Scientist: The target is dynein light chain roadblock: MAEVEETLKRIQSQKGVQGIIVVNSEGIPIKSTMDNTTTIQYAGLMHSFIMKARSTVRDIDPQNDLTFLRIRSKKNEIMVAPDKDYFLIVIQNPTE

The starting minibinder is: SKRYQPKPRRKLTEAERAEVAALNARLSRIMKAEFKDPLEKLFGDSVDDLEMWFFYSEDEFDEEEARQHDLFMKKIVELKQ

Computed backbone of the complex, before any changes:
């Protein structure tokens, strides 16, 4: 518990990081540095998004597996690292 | 539980890079079409203005992307312990 909090704090302190959310395999946020409303919005959408993306990749080419994704908008950028047990979602300032 | 060990990366051939680029374009189109409304609501932008990068295995990462991916995977492995 304390080790997880220290790790999240270190990532959150990196330049441009707006927030960090840890989501379990069912789409339920288990840790977040952001407010509850924002956490639920990101967690729910990103869980659905990455589950569909992984399924779609397997349908197109079963030898590929999606391991990481980034989505960038004008205002922010989201990075998602999926795992079989949970996802790490990082929201940060957009980078060029 | 295991510690994260980065796999050795190999350089993709030009043909393999073209195949990955085609997969990324196709996947981006599919995902934008399916998630248009919730993506636009979350980001406050047109889905056409969103840029998406999808990464499959360690083979296609540039140096900075590989570093970021390894850092995130290391944190995920630590969280499982």
């Amino acid at each position: 518990m304390a080790e997880v909090e220290e790790t999240l704090k270190r990532i959150q302190s990196q330049k441009g990081v707006q927030g960090i959310i840890v989501v379990n395999s069912e789409g339920i946020p288990i840790k977040s540095t952001m407010d509850n409303t924002t956490t639920i919005q990101y967690a729910g959408l990103m869980h659905s998004f990455i589950m569909k993306a992984r399924s779609t990749v397997r349908d197109i080419d079963p030898q590929n597996d999606l391991t990481f994704l980034r989505i960038r908008s004008k205002k922010n950028e989201i990075m998602v690292a999926p795992d079989k047990d949970y996802f790490l979602i990082v929201i940060q300032n957009p980078t060029e | 539980s295991k510690r994260y060990q980065p796999k050795p990366r190999r350089k993709l051939t030009e043909a393999e890079r073209a195949e990955v680029a085609a997969l990324n374009a196709r996947l981006s189109r599919i995902m934008k079409a399916e998630f248009k409304d919730p993506l636009e609501k979350l980001f406050g932008d047109s889905v056409d203005d969103l840029e998406m990068w999808f990464f499959y295995s360690e083979d296609e990462f540039d140096e900075e992307e590989a570093r970021q991916h390894d850092l995130f995977m290391k944190k995920i492995v630590e969280l499982k312990q």

Colleague: Every structure and outcome here is predicted, and none rests on a measurement.

Scientist: In the first trial, what happens to binding if we go with Leu39Met?

Colleague: Predicted binding is roughly unchanged. Leu39, in the binder's first helix, rests against target Phe49. The longer, more flexible methionine also reaches target Leu45 and Ile71, but to no evident benefit. The starting design remains the reference, the best so far, on which the next mutation is made.

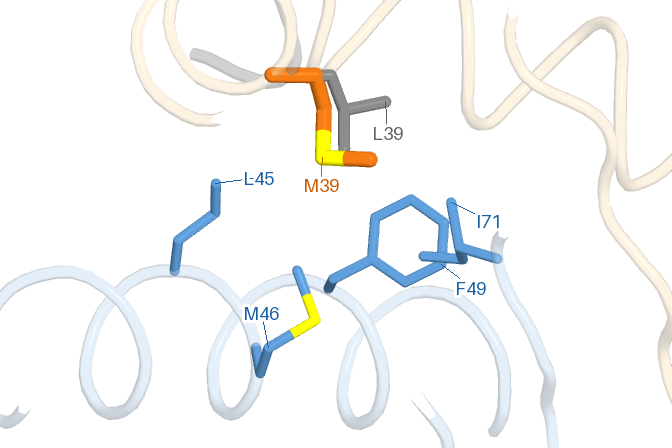
Leu39Met, with the old side chain gray, the new one orange, and target Leu45, Met46, Phe49 and Ile71 blue. The close-ups each come from a single predicted structure, whose polar contacts are dashed; the text follows the consensus of the predictions, so the two can differ.

Scientist: What's your verdict on Phe43Ile: a help, a hindrance, or neither?

Colleague: Neither, the predictions say. This first-helix ring lies against target Ile71, Ser73, Asn76 and Ile78, while isoleucine keeps only Ile78. A smaller hydrophobic side chain seems sufficient, but a tie leaves the reference as it is.

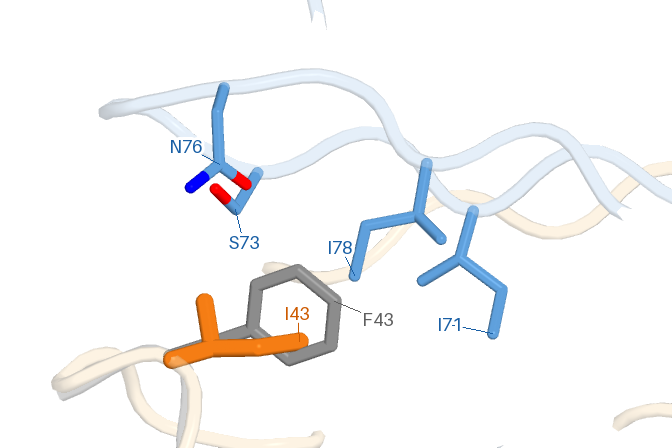
Phe43Ile with target Ile71, Ser73, Asn76 and Ile78.

Scientist: Is complex formation favoured or disfavoured by Leu23Arg?

Colleague: Favoured, as modelled. Leu23, in the first helix, sits against target Ile60, whereas arginine only grazes target Asp61. Elsewhere, binder Tyr56 gains a hydrogen bond to Asp61, and binder Glu34 loses its salt bridge to target Lys52. A positive charge near an aspartate may help, though the surrounding shifts could matter too. Arg23 joins the reference.

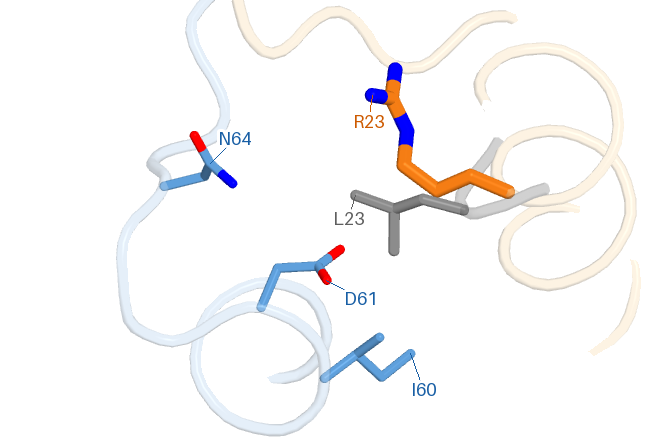
Leu23Arg with target Ile60, Asp61 and Asn64.

Scientist: Does Asp45Val leave affinity intact?

Colleague: Yes, predicted affinity is intact. In the reference, this binder loop aspartate only brushes target Ser73 and Lys74, and valine just brushes Ser73. Such a marginal contact probably leaves little to lose with the charge. Asp45 stays.

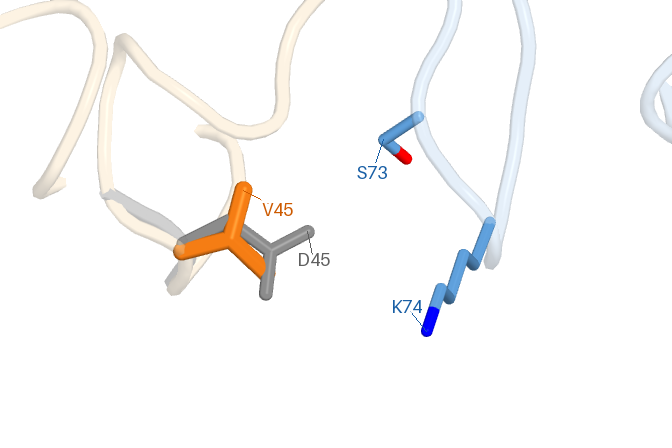
Asp45Val with target Ser73 and Lys74.

Scientist: Can I order Trp53Glu without worrying about losing binding?

Colleague: No, binding is predicted to drop. Trp53, on the binder's strand, makes a backbone hydrogen bond with target Arg70 and lies against both Arg70 and Arg72. Glutamate keeps the backbone bond and forms a salt bridge with Arg70, but gives up that packing. Binder Leu27, Ile30 and Phe54 also lose contacts with a target helix. The charge pair apparently cannot offset the combined changes, so Trp53 stays.

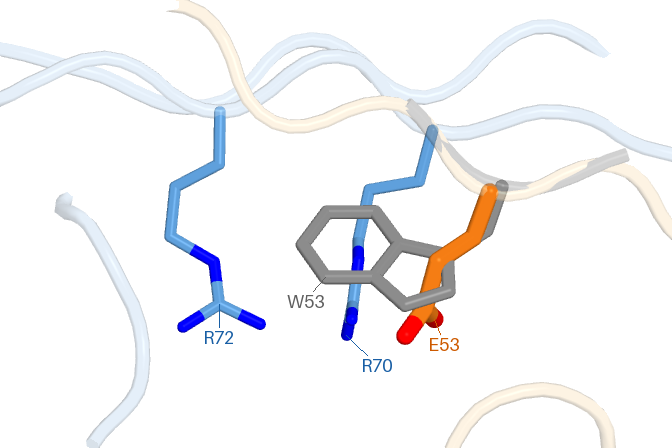
Trp53Glu with target Arg70 and Arg72.

Scientist: What happens to binding with Arg26His?

Colleague: Very little, by prediction. Arg26, in the first helix, leans on target Ile60, which the shorter histidine hardly reaches. Binder Tyr56 also loses its hydrogen bond to target Asp61, suggesting that this bond alone doesn't explain the gain from Leu23Arg. The reference keeps Arg26.

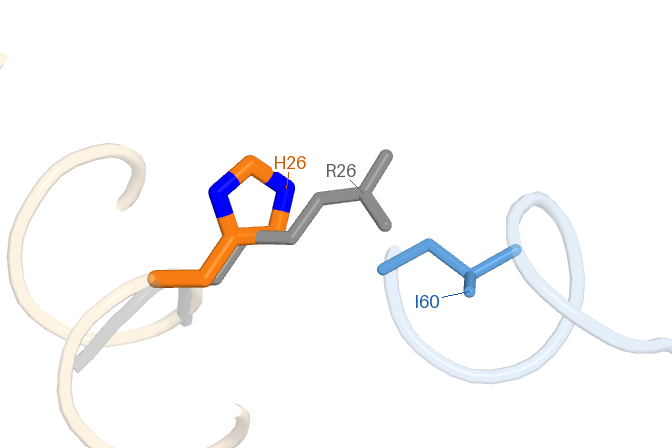
Arg26His with target Ile60.

Scientist: Is Glu51His a help, a hindrance, or neither?

Colleague: Neither, as computed. Glu51, on the binder's strand, holds target Arg72 through a backbone hydrogen bond and a salt bridge. Histidine preserves only the backbone bond, so the charge pair looks dispensable while the strands remain paired. The mutation isn't carried forward.

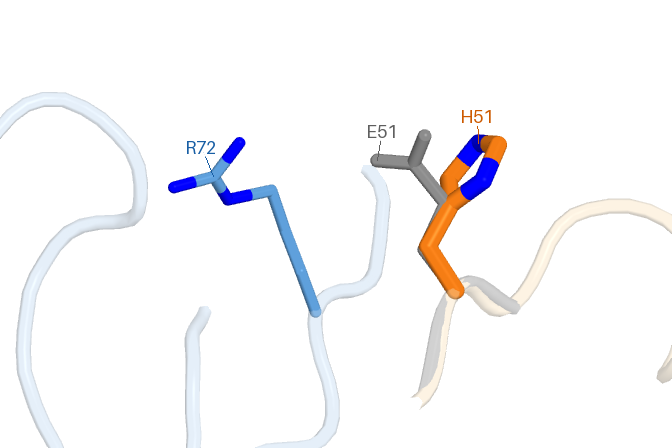
Glu51His with target Arg72.

Scientist: Does Lys74Asp on the binder favour or disfavour complex formation?

Colleague: It is predicted to favour it. Neither residue at this second-helix position makes a lasting contact with the target, so contacts don't explain the gain. Reversing the charge might suit the nearby target Arg10, but that is conjecture. Asp74 enters the reference.

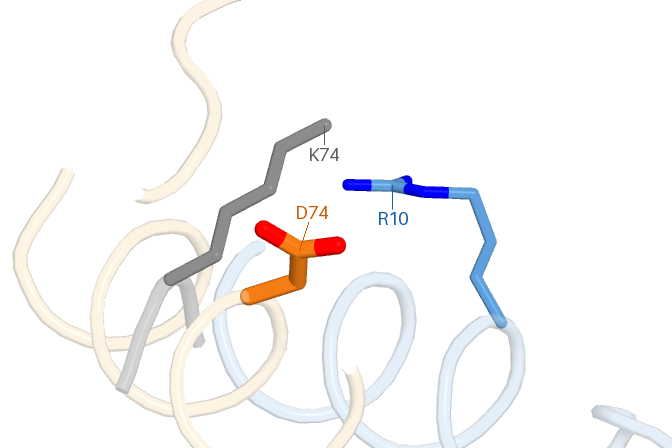
Binder Lys74Asp with target Arg10.

Scientist: Does Lys75Ala leave affinity where it is?

Colleague: No, predicted affinity actually increases. Lys75, in the second helix, touches target Ile11 and Val90 and hydrogen-bonds to Gln14. Alanine sits against target Thr7 instead. Binder Ser1 gains a hydrogen bond to target Glu3, while binder Glu78 loses a salt bridge to target Arg10. Removing a long, charged side chain from partly hydrophobic surroundings may let the helix settle better. The reference now includes Ala75.

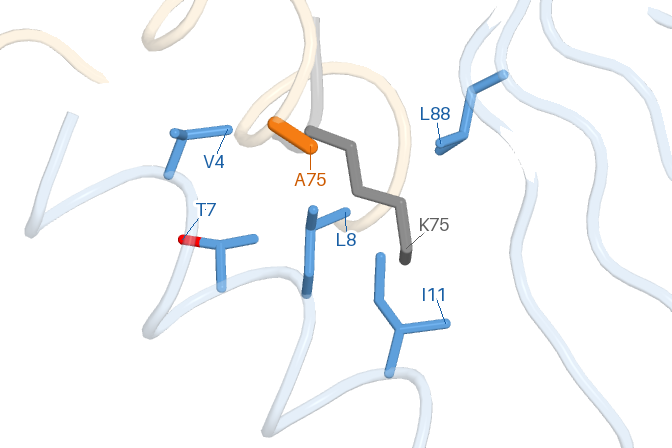
Lys75Ala, with the old binder overlaid on the new pose, beside target Val4, Thr7, Leu8, Ile11 and Leu88.

Scientist: Can I order Glu65Phe without risking binding?

Colleague: No, expect binding to drop. Glu65, in the second helix, forms a salt bridge with target Arg70. Phenylalanine lies against that arginine but cannot balance its charge, which plausibly accounts for the loss. Hydrogen bonds from binder Gln68 to target Gln14 and from binder Glu78 to the target's Val4 backbone also disappear. Glu65 stays.

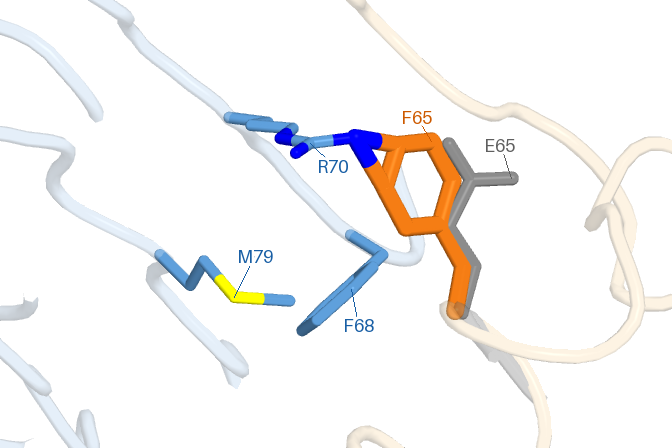
Glu65Phe with target Phe68, Arg70 and Met79.

Scientist: What happens if we go with Leu42Glu?

Colleague: Modelled binding is about the same. Leu42, in the first helix, meets target Gln41, Tyr42 and Leu45, and glutamate retains Tyr42 and Leu45. Its methylene groups may supply enough packing while the charged tip stays in water. The reference keeps leucine.

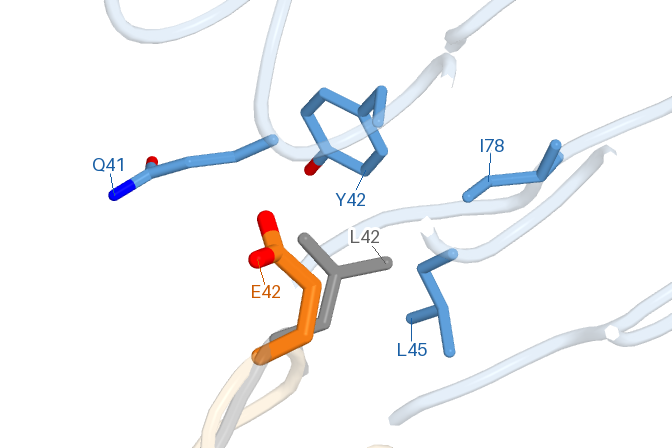
Leu42Glu with target Gln41, Tyr42, Leu45 and Ile78.

Scientist: Your verdict on Ala75Val: help, hindrance, or neither?

Colleague: Neither, in the predictions. Valine keeps alanine's contact with target Thr7 and adds Leu8 and Leu88, while neighbouring binder Ile76 loses touch with Leu88. Either small nonpolar residue seems acceptable, consistent with the earlier gain coming from removing lysine. Ala75 stays.

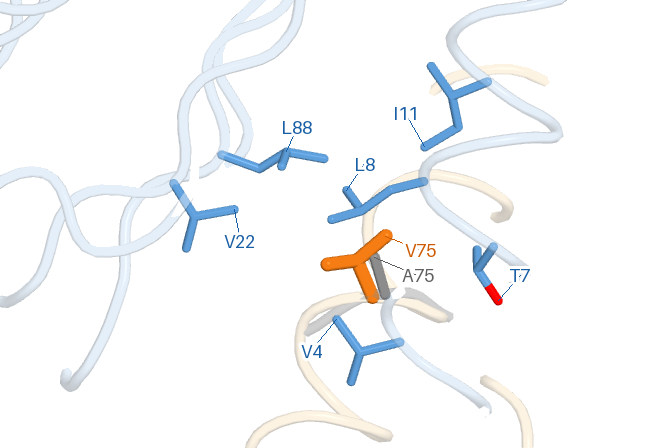
Ala75Val with target Val4, Thr7, Leu8, Ile11, Val22 and Leu88.

Scientist: Is complex formation favoured or disfavoured by Trp53Gln?

Colleague: Neither; predicted formation is essentially unaffected. Glutamine keeps the strand's backbone bond and its packing against target Arg70, though it loses Arg72. So the large ring appears unnecessary, and glutamate's setback more likely reflects its charge or its lost packing with Arg70. The reference retains tryptophan.

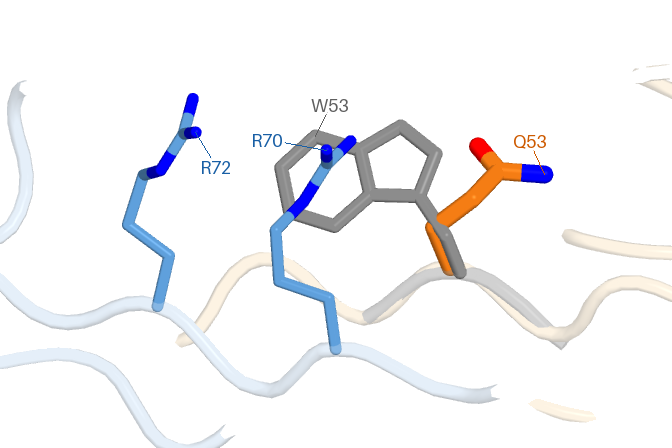
Trp53Gln with target Arg70 and Arg72.

Scientist: Does Phe55Tyr leave affinity intact?

Colleague: Yes, computed affinity holds. Phe55, on the binder's strand, makes backbone hydrogen bonds with target Thr67 and Phe68 and rests on Phe68. Tyrosine preserves all this, reaches target Leu69 and Arg70, and hydrogen-bonds to Arg70. That bond may merely replace one with water, and some contacts elsewhere are lost. Phe55 stays.

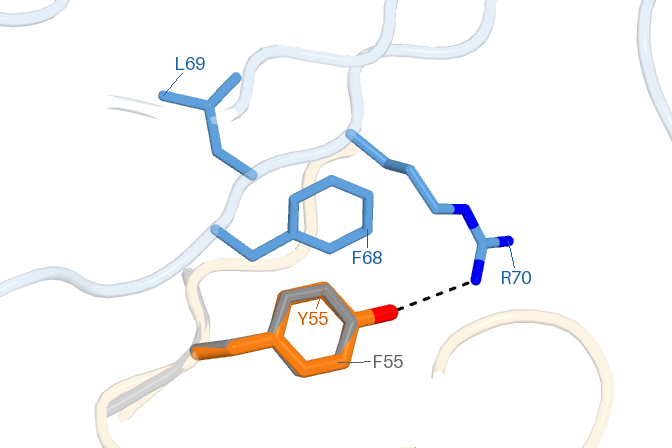
Phe55Tyr with target Phe68, Leu69 and Arg70.

Scientist: Can I order Ile76Leu without worrying about binding?

Colleague: Yes, binding is expected to hold steady. Ile76, in the second helix, sits against target Ala81, Asp83 and Leu88. Leucine, equal in size but differently branched, keeps these and adds Tyr86, while binder Phe72 loses target Ala81. Both shapes seem to fit, and the reference is unchanged.

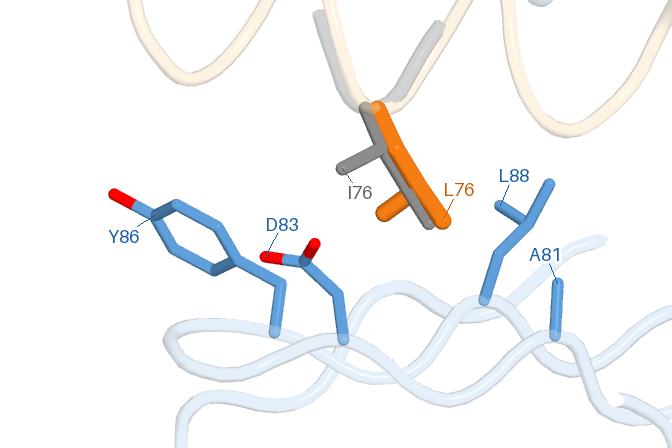
Ile76Leu with target Ala81, Asp83, Tyr86 and Leu88.

Scientist: What does Glu78Leu do to binding?

Colleague: Nothing much, as modelled. Glu78, in the second helix, hydrogen-bonds to target Thr7 and the Val4 backbone, but lies near the like-charged target Glu3. Leucine still touches Glu3 and Val4, shedding both the repulsion and the hydrogen bonds, so the effects may cancel. Glu78 stays.

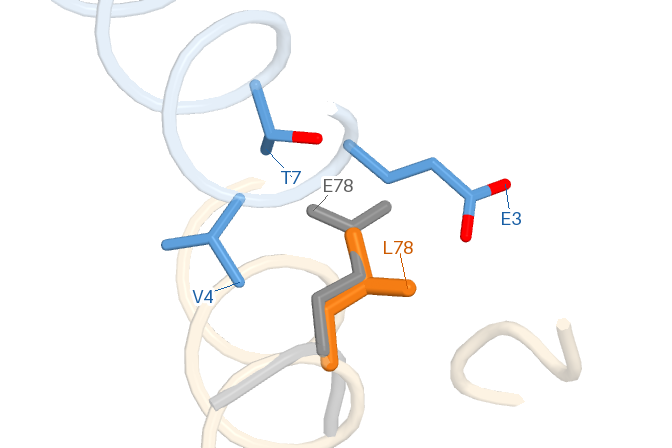
Glu78Leu with target Glu3, Val4 and Thr7.

Scientist: Would you call Phe43Leu a help, a hindrance, or neither?

Colleague: Neither, for predicted binding. Leucine keeps this first-helix position against target Ser73 and Ile78 but loses Ile71 and Asn76. As with isoleucine, a hydrophobic contact with Ile78 may be enough. Phenylalanine remains in the reference.

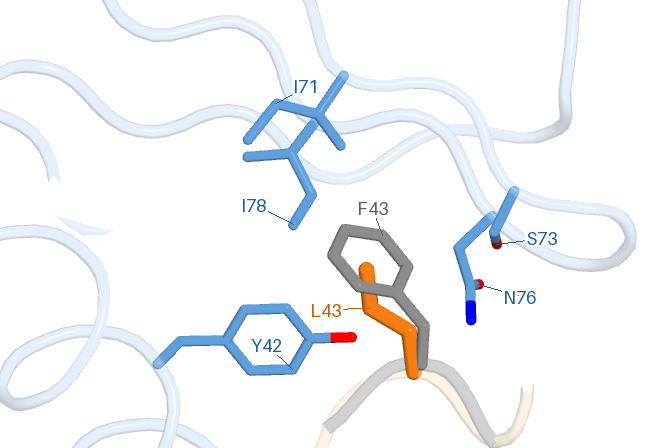
Phe43Leu with target Tyr42, Ile71, Ser73, Asn76 and Ile78.

Scientist: Is complex formation favoured or disfavoured by Met52Phe?

Colleague: Neither; it is predicted to stay about level. From the binder's strand, both side chains nestle against target Phe49 and Ile71. This hydrophobic patch seems to accept a flexible chain or a rigid ring, and Met52 stays.

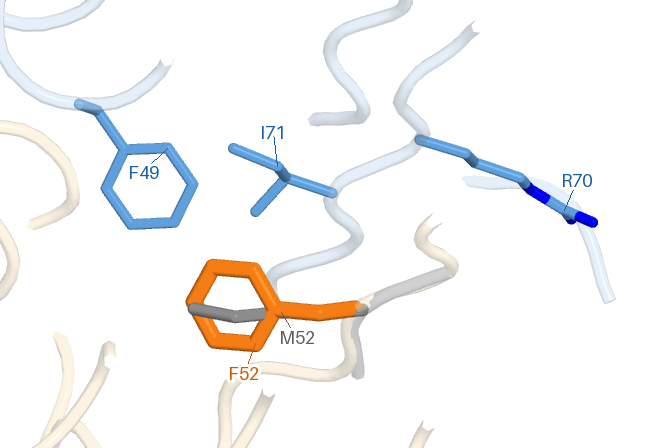
Met52Phe with target Phe49, Arg70 and Ile71.

Scientist: Which design is best overall?

Colleague: The one carrying Leu23Arg, Lys74Asp and Lys75Ala, which is predicted to bind far better than the start, with a confidently modelled interface: SKRYQPKPRRKLTEAERAEVAARNARLSRIMKAEFKDPLEKLFGDSVDDLEMWFFYSEDEFDEEEARQHDLFMDAIVELKQ

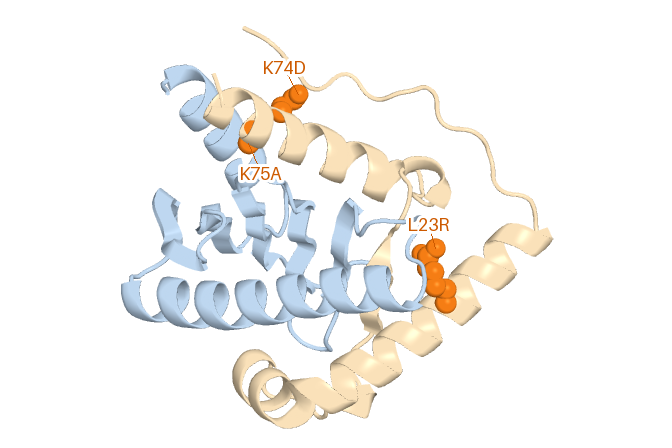
The final complex, with the target pale blue, the binder pale orange, and the side chains changed by Leu23Arg, Lys74Asp and Lys75Ala as orange spheres.

Scientist: So what does this target want from a binder?

Colleague: The predictions favour a strand flanked by helices with hydrophobic faces. Binder positions 51, 53 and 55 pair through their backbones with the target strand running from Thr67 to Arg72. Binder Met31, Phe35, Leu39, Met52 and Phe54 gather around target Phe49, while binder Phe72 and Ile76 cover the sheet around target Leu88. Several of these are never varied, so their importance is inferred from structure alone. The hydrophobic swaps at 39, 43, 52 and 76 are tolerated, but extra contacts don't guarantee a gain.

On the binder, the predictions also favour arginine at 23 near target Asp61, aspartate over lysine at 74, a small nonpolar residue at 75, and glutamate at 65 facing target Arg70. They argue against lysine at 75, phenylalanine at 65 and glutamate at 53, where uncharged tryptophan or glutamine serves better. A salt bridge to the same target arginine can thus accompany better predicted binding at one position and worse at another.